# An antibody Fv against a Nocardia Aha1-like domain protein

An arginine projecting from a helix, with a proline and a leucine one turn before it, marked the site studied on the Activator of Hsp90 ATPase homologue 1/2-like C-terminal domain-containing protein from Nocardia. All structures and binding effects described here were computed, and none was measured.

Target: MCDTATAIELDHYYPHPPEKVWRALTAPTLMAQWMMEPIGFEPLAGNTFEMRTRPMPGQDFSGHIHGEVLEAVAPELLRMTWNDARSDTPTGWIITWQLRPEGHGTRILFSHTGFAPDYPLMQRARSIMSPGWAAMLDNLDTVLTRAN

Starting Fv: VH: DVQLQESGPSLVKPSQTLSLTCSVTGDSITSDLWSWIRKFPGNRLEYMGYVLGEGGTEYNPSLKSRISITRDTSKNQYYLDLNSVTTEDTATYYCANLLGGYWGQGTLVTVSA VL: DIVLTQSPATLSVTPGNSVSLSCRASQSVRKYLHWYQQKSHESPRLLIKAATTRASGIPSRFSGSGSGTDFTLSINSVETEDFGMYFCQQLYREPITFGGGTKLEIK

In silico complex, binder last:
Amino acid sequence: MCDTATAIELDHYYPHPPEKVWRALTAPTLMAQWMMEPIGFEPLAGNTFEMRTRPMPGQDFSGHIHGEVLEAVAPELLRMTWNDARSDTPTGWIITWQLRPEGHGTRILFSHTGFAPDYPLMQRARSIMSPGWAAMLDNLDTVLTRAN
Amino acid sequence: DVQLQESGPSLVKPSQTLSLTCSVTGDSITSDLWSWIRKFPGNRLEYMGYVLGEGGTEYNPSLKSRISITRDTSKNQYYLDLNSVTTEDTATYYCANLLGGYWGQGTLVTVSA
Amino acid sequence: DIVLTQSPATLSVTPGNSVSLSCRASQSVRKYLHWYQQKSHESPRLLIKAATTRASGIPSRFSGSGSGTDFTLSINSVETEDFGMYFCQQLYREPITFGGGTKLEIK
């Protein structure tokens, strides 16, 4: 398996139907249980939202997220930007959740792209964020199990 | 508080491999960027390379044929190997987290026949 | 490689006076420039990160300014403990590079 320096790519199977998984990805009260609660989020292309997460010390990244939904195709695909609300310089980061039916469940193919390979701060950010995203995908499993 | 400490030999013969260890305490090396830097006589600093917590590396092109940086997350250590050294590799070697501004004490390595 | 040129190479100052140290990059590093102090027999100490932000525990007499290619470290009212070497470092593009240094010495 080849891991590129430009992306975080994760793969996680959930024994739940795609519509249930989609709801957990897109309903703010459910998102708050496995990730963080967005302000203003709707799964509709062009919609903008904000979130708060921890700052990354030593990075040019405040922890105040401003995002825009680029594409939302229920229950298959959610694609969005991921920028620093306190910066006028775009990160170039794109987050993609792709849901594929598999048996009686759902496979999420997660990606976070835009990490420039020759830019030390972005490589550090990739190293920090990768286990963070993996932990959030594990939390989603727990939320889905409880939310029958 | 992050602390870094270099260890290894202070004297290496030409053509051998220089091998150093950086021990990190106060933070886990499983994420972040962990570097080696050296200071030559005459106060010139040279960035040598880094290893990321997940194992990816970047090396100064001036060293790329001779350098290897690795890590062992279970020991919270990372390592420098510099092959085929010459007397021009005599320097004080530092391990550092450059973005956080944490440096080890430095260890003088002399390359001499 | 991005070359960082520091000037002057040596700066003699009487304690109590103020000084400015220059670092010039061969191409833009935006704000991704750090300043370090290194006293004899010590490891480098981060003074200023990202061109302008003082590191934790650094006295307010140290300040940084600039972006792009031209950067300045200012020391207001130099104290005797401030003598030593000062280096700039860019973190914008690989390979990471350092300037040649400025020696601050007592006049």
């Amino acid at each position: 398996m080849c891991d590129t320096a430009t992306a975080i790519e994760l793969d996680h199977y959930y024994p739940h139907p795609p519509e249930k998984v989609w709801r957990a990805l897109t309903a703010p009260t459910l998102m708050a249980q496995w990730m963080m609660e967005p302000i203003g989020f709707e799964p509709l292309a062009g919609n903008t939202f904000e979130m708060r997460t921890r700052p990354m010390p030593g990075q040019d990244f405040s922890g105040h997220i401003h995002g825009e939904v680029l594409e939302a195709v229920a229950p298959e695909l959610l694609r969005m930007t991921w920028n620093d609300a306190r910066s006028d310089t775009p990160t170039g980061w794109i987050i993609t959740w792709q849901l594929r039916p598999e048996g009686h469940g759902t496979r999420i193919l997660f990606s976070h792209t835009g990490f420039a390979p020759d830019y030390p701060l972005m490589q550090r950010a990739r190293s920090i964020m990768s286990p963070g995203w993996a932990a959030m995908l594990d939390n989603l499993d727990t939320v889905l199990t409880r939310a029958n | 508080d992050v602390q870094l400490q270099e260890s290894g030999p202070s004297l290496v013969k030409p053509s051998q491999t220089l091998s150093l260890t950086c021990s990190v305490t106060g933070d886990s090396i499983t994420s972040d960027l962990w570097s080696w830097i050296r200071k030559f006589p005459g106060n010139r600093l040279e960035y040598m390379g880094y290893v990321l917590g997940e194992g990816g590396t970047e090396y100064n092109p001036s060293l790329k044929s001779r350098i290897s940086i690795t890590r062992d997350t279970s020991k919270n250590q990372y390592y420098l190997d510099l092959n085929s050294v010459t007397t021009e590799d005599t320097a004080t070697y530092y391990c550092a987290n450059l973005l956080g501004g944490y440096w080890g004490q430095g260890t003088l390595v002399t390359v001499s026949a | 490689d991005i070359v960082l040129t520091q000037s002057p190479a040596t700066l003699s100052v009487t304690p109590g006076n103020s000084v400015s140290l220059s670092c010039r990059a061969s191409q833009s590093v935006r704000k991704y420039l750090h300043w370090y102090q290194q006293k004899s027999h010590e490891s480098p100490r981060l003074l200023i990160k990202a061109a302008t932000t003082r590191a934790s525990g650094i006295p307010s007499r140290f300040s940084g300014s600039g972006s792009g290619t031209d950067f300045t470290l200012s020391i207001n009212s130099v104290e005797t403990e401030d003598f030593g070497m000062y280096f700039c470092q860019q973190l914008y593009r690989e390979p990471i590079t350092f300037g040649g240094g400025t020696k601050l010495e007592i006049k």

Binder residues carry the prefix H: (heavy chain) or L: (light chain) and are numbered sequentially along each chain, not by an antibody scheme. Unprefixed residues belong to the target.

In the starting model, the heavy chain lay against that arginine, Arg124, and the helix from Pro120 to Ile128. The light chain met the start of the helix and loop residues Asp60, Asp118 and Tyr119. Each mutant was made from, and compared with, the best design so far, called the working design.

## The helix-facing surface and its rim

The H:L33A mutant, altered in CDR-H1, looked like a step backward in predicted binding. H:Leu33 had rested against Pro120 and Arg124, and alanine was probably too short to cover them. The mutant could not be placed reliably on the target, so its contacts remained unknown.

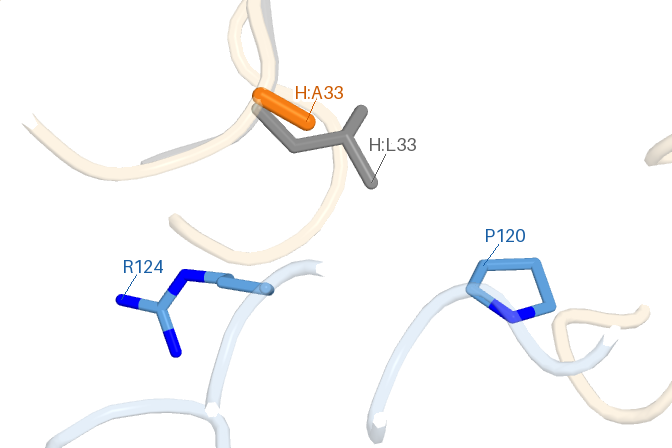
H:L33A overlaid on the earlier design's pose near Pro120 and Arg124, with the old side chain gray, the new one orange and target residues blue. Each close-up shows one of several predicted models, with close polar atoms joined by dashes; some don't hold up in repeat predictions, and the text doesn't count them.

Carrying H:Y50M/L:R93H, the binder was predicted to bind less readily. H:Tyr50 in CDR-H2 had only grazed Pro120 and Gln123, whereas L:Arg93 in CDR-L3 had formed a salt bridge with Asp118. A mostly neutral histidine would replace that charge poorly, but no dependable pose emerged and neither replacement was tested alone.

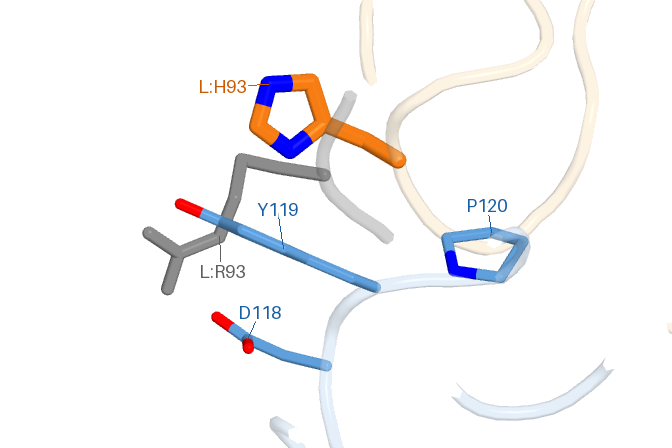
L:R93H with Asp118, Tyr119 and Pro120.

The H:L33K mutant was expected to bind more weakly than the working design, and its placement was also uncertain. Lysine had the length that alanine lacked, but brought a charge to the position covering Pro120 and Arg124. Together, the two replacements suggested a need for nonpolar bulk here.

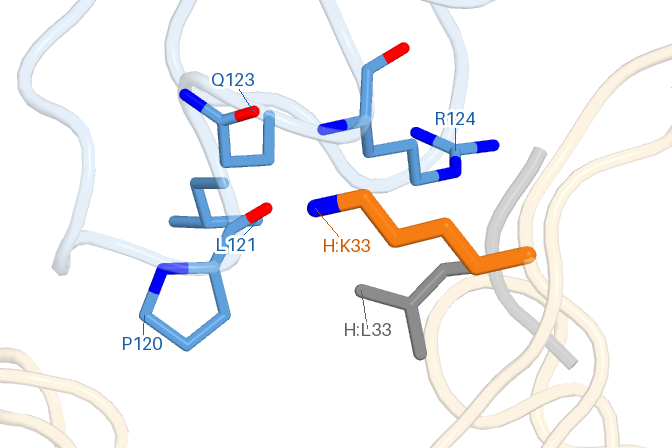
H:L33K overlaid on the earlier design's pose, with Pro120, Leu121, Gln123 and Arg124.

When introduced together, H:L33A/H:E54D impaired predicted binding. Besides truncating the leucine again, this shortened the CDR-H2 acid that had paired with Arg126. Aspartate did not rescue the alanine mutant, and without a trustworthy pose its own effect was unclear. The starting Fv remained the working design.

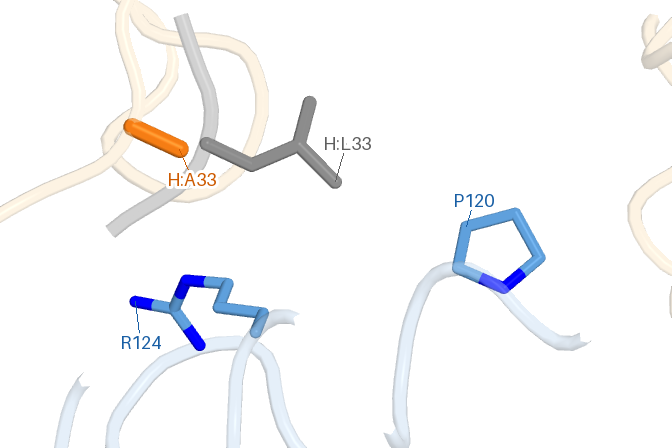
H:L33A in the double mutant, overlaid on the earlier design's pose, with Pro120 and Arg124.

Given H:E58F, computed binding rose, and the mutant became the working design. Neither glutamate nor phenylalanine at this CDR-H2 position touched the target consistently. Across the interface, L:Arg30 gained a hydrogen bond and packing with Thr89, perhaps through a shift in the pose, but local contacts did not explain the improvement.

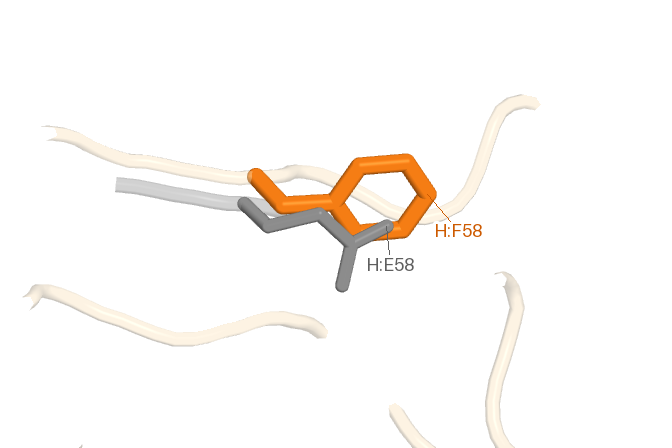
H:E58F, with no target residue near enough to be drawn.

## The light-chain face

The L:Y92D mutant looked like an improvement in the predictions and was carried forward. The CDR-L3 tyrosine had leaned on Tyr119, while aspartate only skimmed Asp118, Tyr119 and Pro120. Heavy-chain packing also changed: H:Leu98 reached Pro120 and Arg124, H:Leu99 traded Leu121 for Gly58, and H:Asp32 and H:Leu33 lost packing against Arg124 and Pro120, respectively. Removing the ring may have let the Fv settle differently.

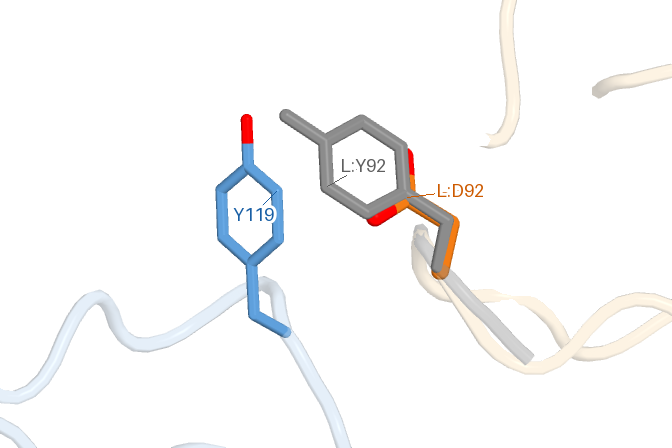
L:Y92D with Tyr119.

With L:Y32R in CDR-L1, the binder was predicted to bind far less readily. Tyrosine had covered the nonpolar Leu121, whereas arginine lay against Tyr119 and hydrogen-bonded to it. The salt bridge from L:Lys31 to Asp60 disappeared, as did the packing of L:Arg93 against Tyr119. These losses apparently outweighed both the new bond and added packing by H:Ser31 and H:Asp32.

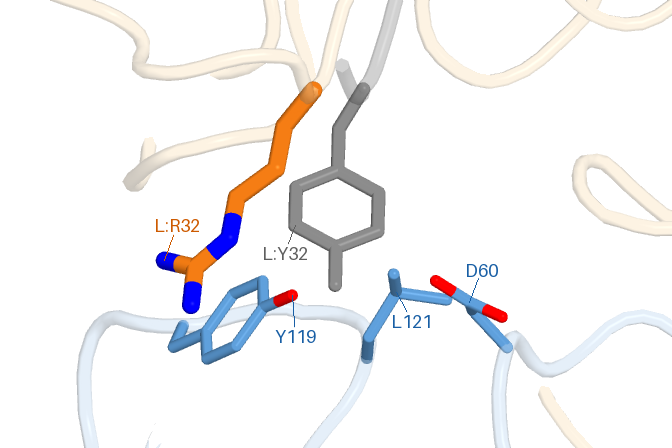
L:Y32R with Asp60, Tyr119 and Leu121.

The L:L91I mutant was expected to bind on par with the working design and was not retained. Leucine at this CDR-L3 position had brushed Pro120 and Leu121, and isoleucine sat more firmly against Leu121. The two similarly sized hydrophobic side chains seemed interchangeable.

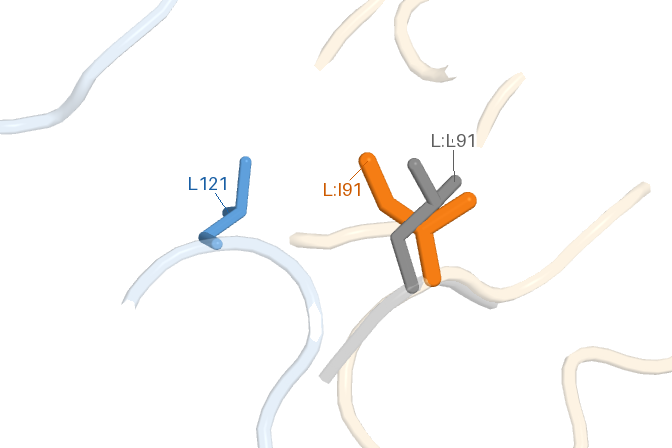
L:L91I with Leu121.

Introducing L:E94L into CDR-L3 improved modelled binding, and the replacement was kept. Glutamate had held a negative charge close to Asp118. Leucine preserved the main-chain hydrogen bond to Asp118 and the packing against Asp118 and Pro120, so relief of repulsion was the likely benefit. H:Asp32, H:Leu33 and H:Leu99 regained the packing lost with L:Y92D, while H:Leu98 withdrew and H:Leu33 eased off Arg124.

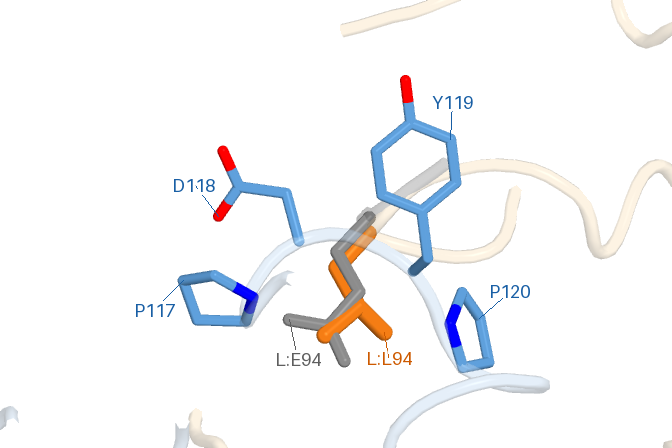
L:E94L with Pro117, Asp118, Tyr119 and Pro120.

Predicted binding stayed level with L:R30S, and the arginine was left in place. By this stage it made only glancing contact with Tyr119, and serine made no lasting contact, suggesting that this CDR-L1 position contributed little.

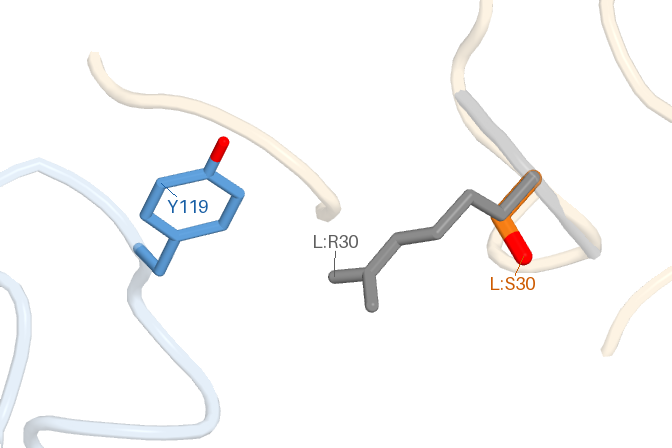
L:R30S with Tyr119.

## The loops around Arg124 and Ser127

The H:S31N/H:L99G mutant looked like a gain in predicted binding and became the working design. In CDR-H1, serine had only skirted Ser127 and Ile128, whereas asparagine settled against Ile128 and Pro131. In CDR-H3, glycine gave up the leucine's packing against Leu121 and Arg124. Meanwhile H:Asp32 reached Ile128, H:Leu33 returned to Arg124, and the H:Gly53 backbone hydrogen-bonded to Ser127. A closer fit along the helix was plausible, although neither replacement could be credited separately.

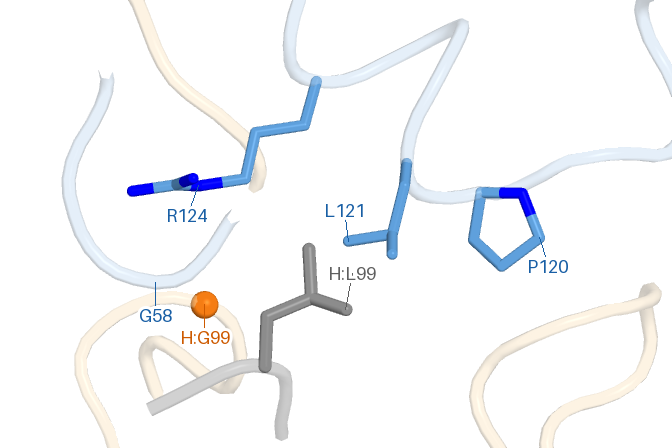
H:L99G with Gly58, Pro120, Leu121 and Arg124.

Bearing H:G53S/L:R30S/L:K49R/L:L94M, the binder was predicted to bind much less readily. H:Ser53 in CDR-H2 lost the glycine's hydrogen bond to Ser127, and H:Asp32 lost its own backbone bond there, along with packing against Arg124 and Ile128. The light-chain changes appeared milder: L:Met94 kept the leucine's contacts, framework residue L:Arg49 pressed closer to Gly58, and L:Ser30 gave up only marginal contacts. Suspicion therefore fell on H:G53S, though it was not isolated.

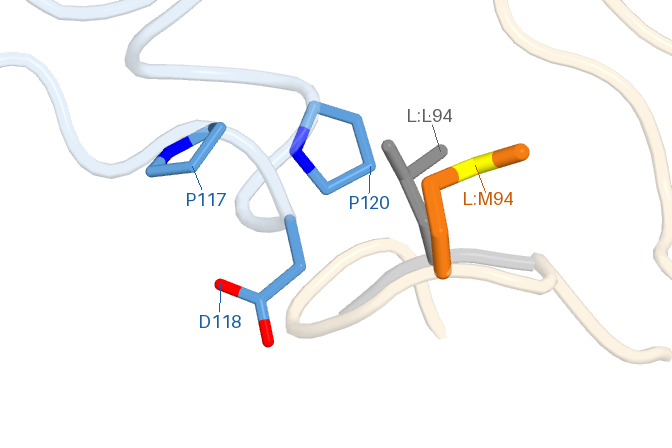
L:L94M with Pro117, Asp118 and Pro120.

The H:G53R/L:L91A mutant was expected to bind far more weakly than the working design, and no reliable complex was obtained. Arginine may have crowded the spot where the glycine backbone had bonded to Ser127, while alanine probably fell short of Leu121, which L:Leu91 had by then engaged. Either or both could have been responsible.

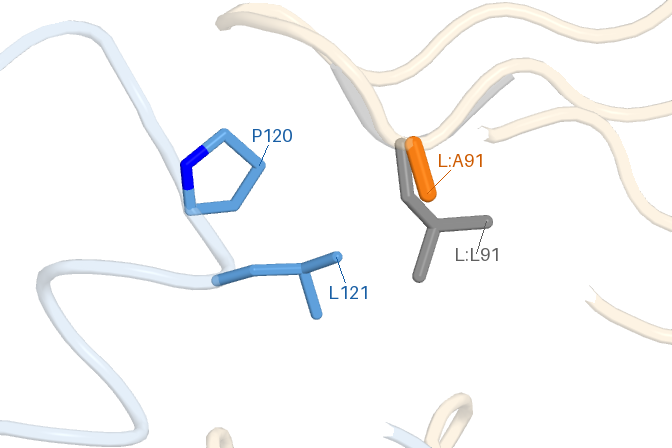
L:L91A overlaid on the earlier design's pose, with Pro120 and Leu121.

When introduced into CDR-H2, H:G55D severely impaired computed binding. Glycine had made no stable contact, and aspartate formed a hydrogen bond with Thr4. H:Leu33 and H:Leu98 gained packing, but H:Asn31 and H:Asp32 left Ile128, and H:Asp32 lost its bond to Ser127. The new contact may have drawn CDR-H1 away from the helix. The working design was unchanged.

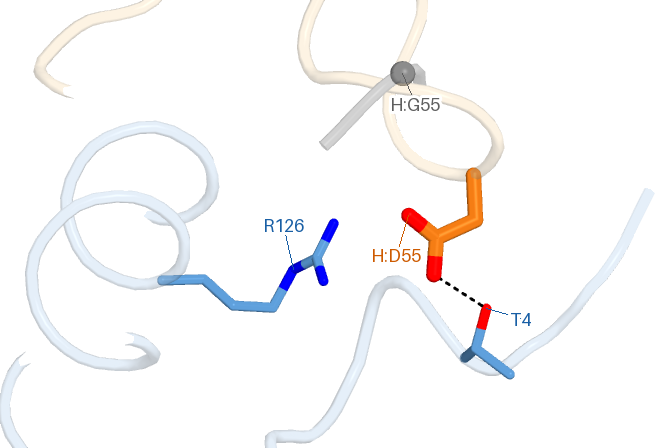
H:G55D with Thr4 and Arg126, the earlier binder overlaid on the mutant's pose.

Given H:L52V/H:G55D/H:G99L/H:G100D, predicted binding rose, and all four replacements were kept. In CDR-H3, where both glycines had made only faint contact, the restored H:Leu99 covered Pro120, Leu121 and Arg124, and H:Asp100 formed a salt bridge with Arg124. In CDR-H2, H:Val52 kept the leucine's contact with Gln123 but not Ser127, and H:Asp55 now grazed Arg126. H:Asn31 took over the backbone bond to Ser127 from H:Asp32, which also lost packing against Arg124 and Ile128. The CDR-H3 contacts offered a plausible but unproven explanation, and the presence of H:G55D, unfavorable alone, suggested that context mattered.

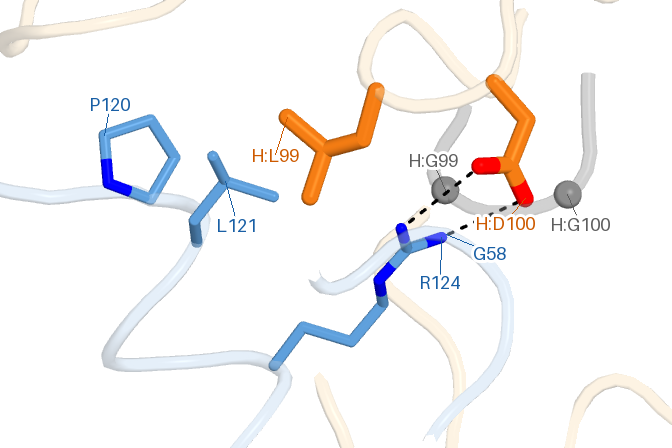
H:G99L/H:G100D with Gly58, Pro120, Leu121 and Arg124.

## The interface as a whole

This mutant was the best design overall, with a confidently modelled interface and far better predicted binding than the starting Fv. Its net replacements were H:S31N/H:L52V/H:G55D/H:E58F/H:G100D and L:Y92D/L:E94L.

Final Fv: VH: DVQLQESGPSLVKPSQTLSLTCSVTGDSITNDLWSWIRKFPGNRLEYMGYVVGEDGTFYNPSLKSRISITRDTSKNQYYLDLNSVTTEDTATYYCANLLDGYWGQGTLVTVSA VL: DIVLTQSPATLSVTPGNSVSLSCRASQSVRKYLHWYQQKSHESPRLLIKAATTRASGIPSRFSGSGSGTDFTLSINSVETEDFGMYFCQQLDRLPITFGGGTKLEIK

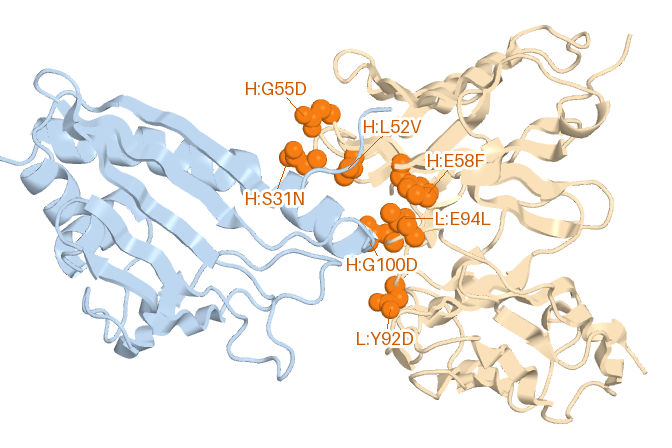
The whole final complex, with the target pale blue, the binder pale orange and side chains that differ from the start as orange spheres.

The predictions favored acidic partners for Arg124, supplied by H:Asp32 and H:Asp100, beside a hydrophobic cover over Pro120 and Leu121. That cover came from the aromatic L:Tyr32 and the aliphatic H:Leu33, H:Leu99, L:Leu91, L:Leu94 and L:Ile96, although one improved design did without H:Leu99. At the edges, the preferred model paired L:Lys31 with Asp60, set H:Val52 against Gln123 and L:Arg93 against Tyr119, and made backbone hydrogen bonds from H:Asn31 to Ser127 and from L:Leu94 to Asp118.

The predictions disfavored alanine or lysine in place of H:Leu33, arginine in place of L:Tyr32, and an acid at L:94 beside Asp118. On evidence from combined replacements only, they also favored keeping H:Gly53 and L:Arg93. A new side-chain hydrogen bond did not improve predicted binding when established contacts were lost along with it.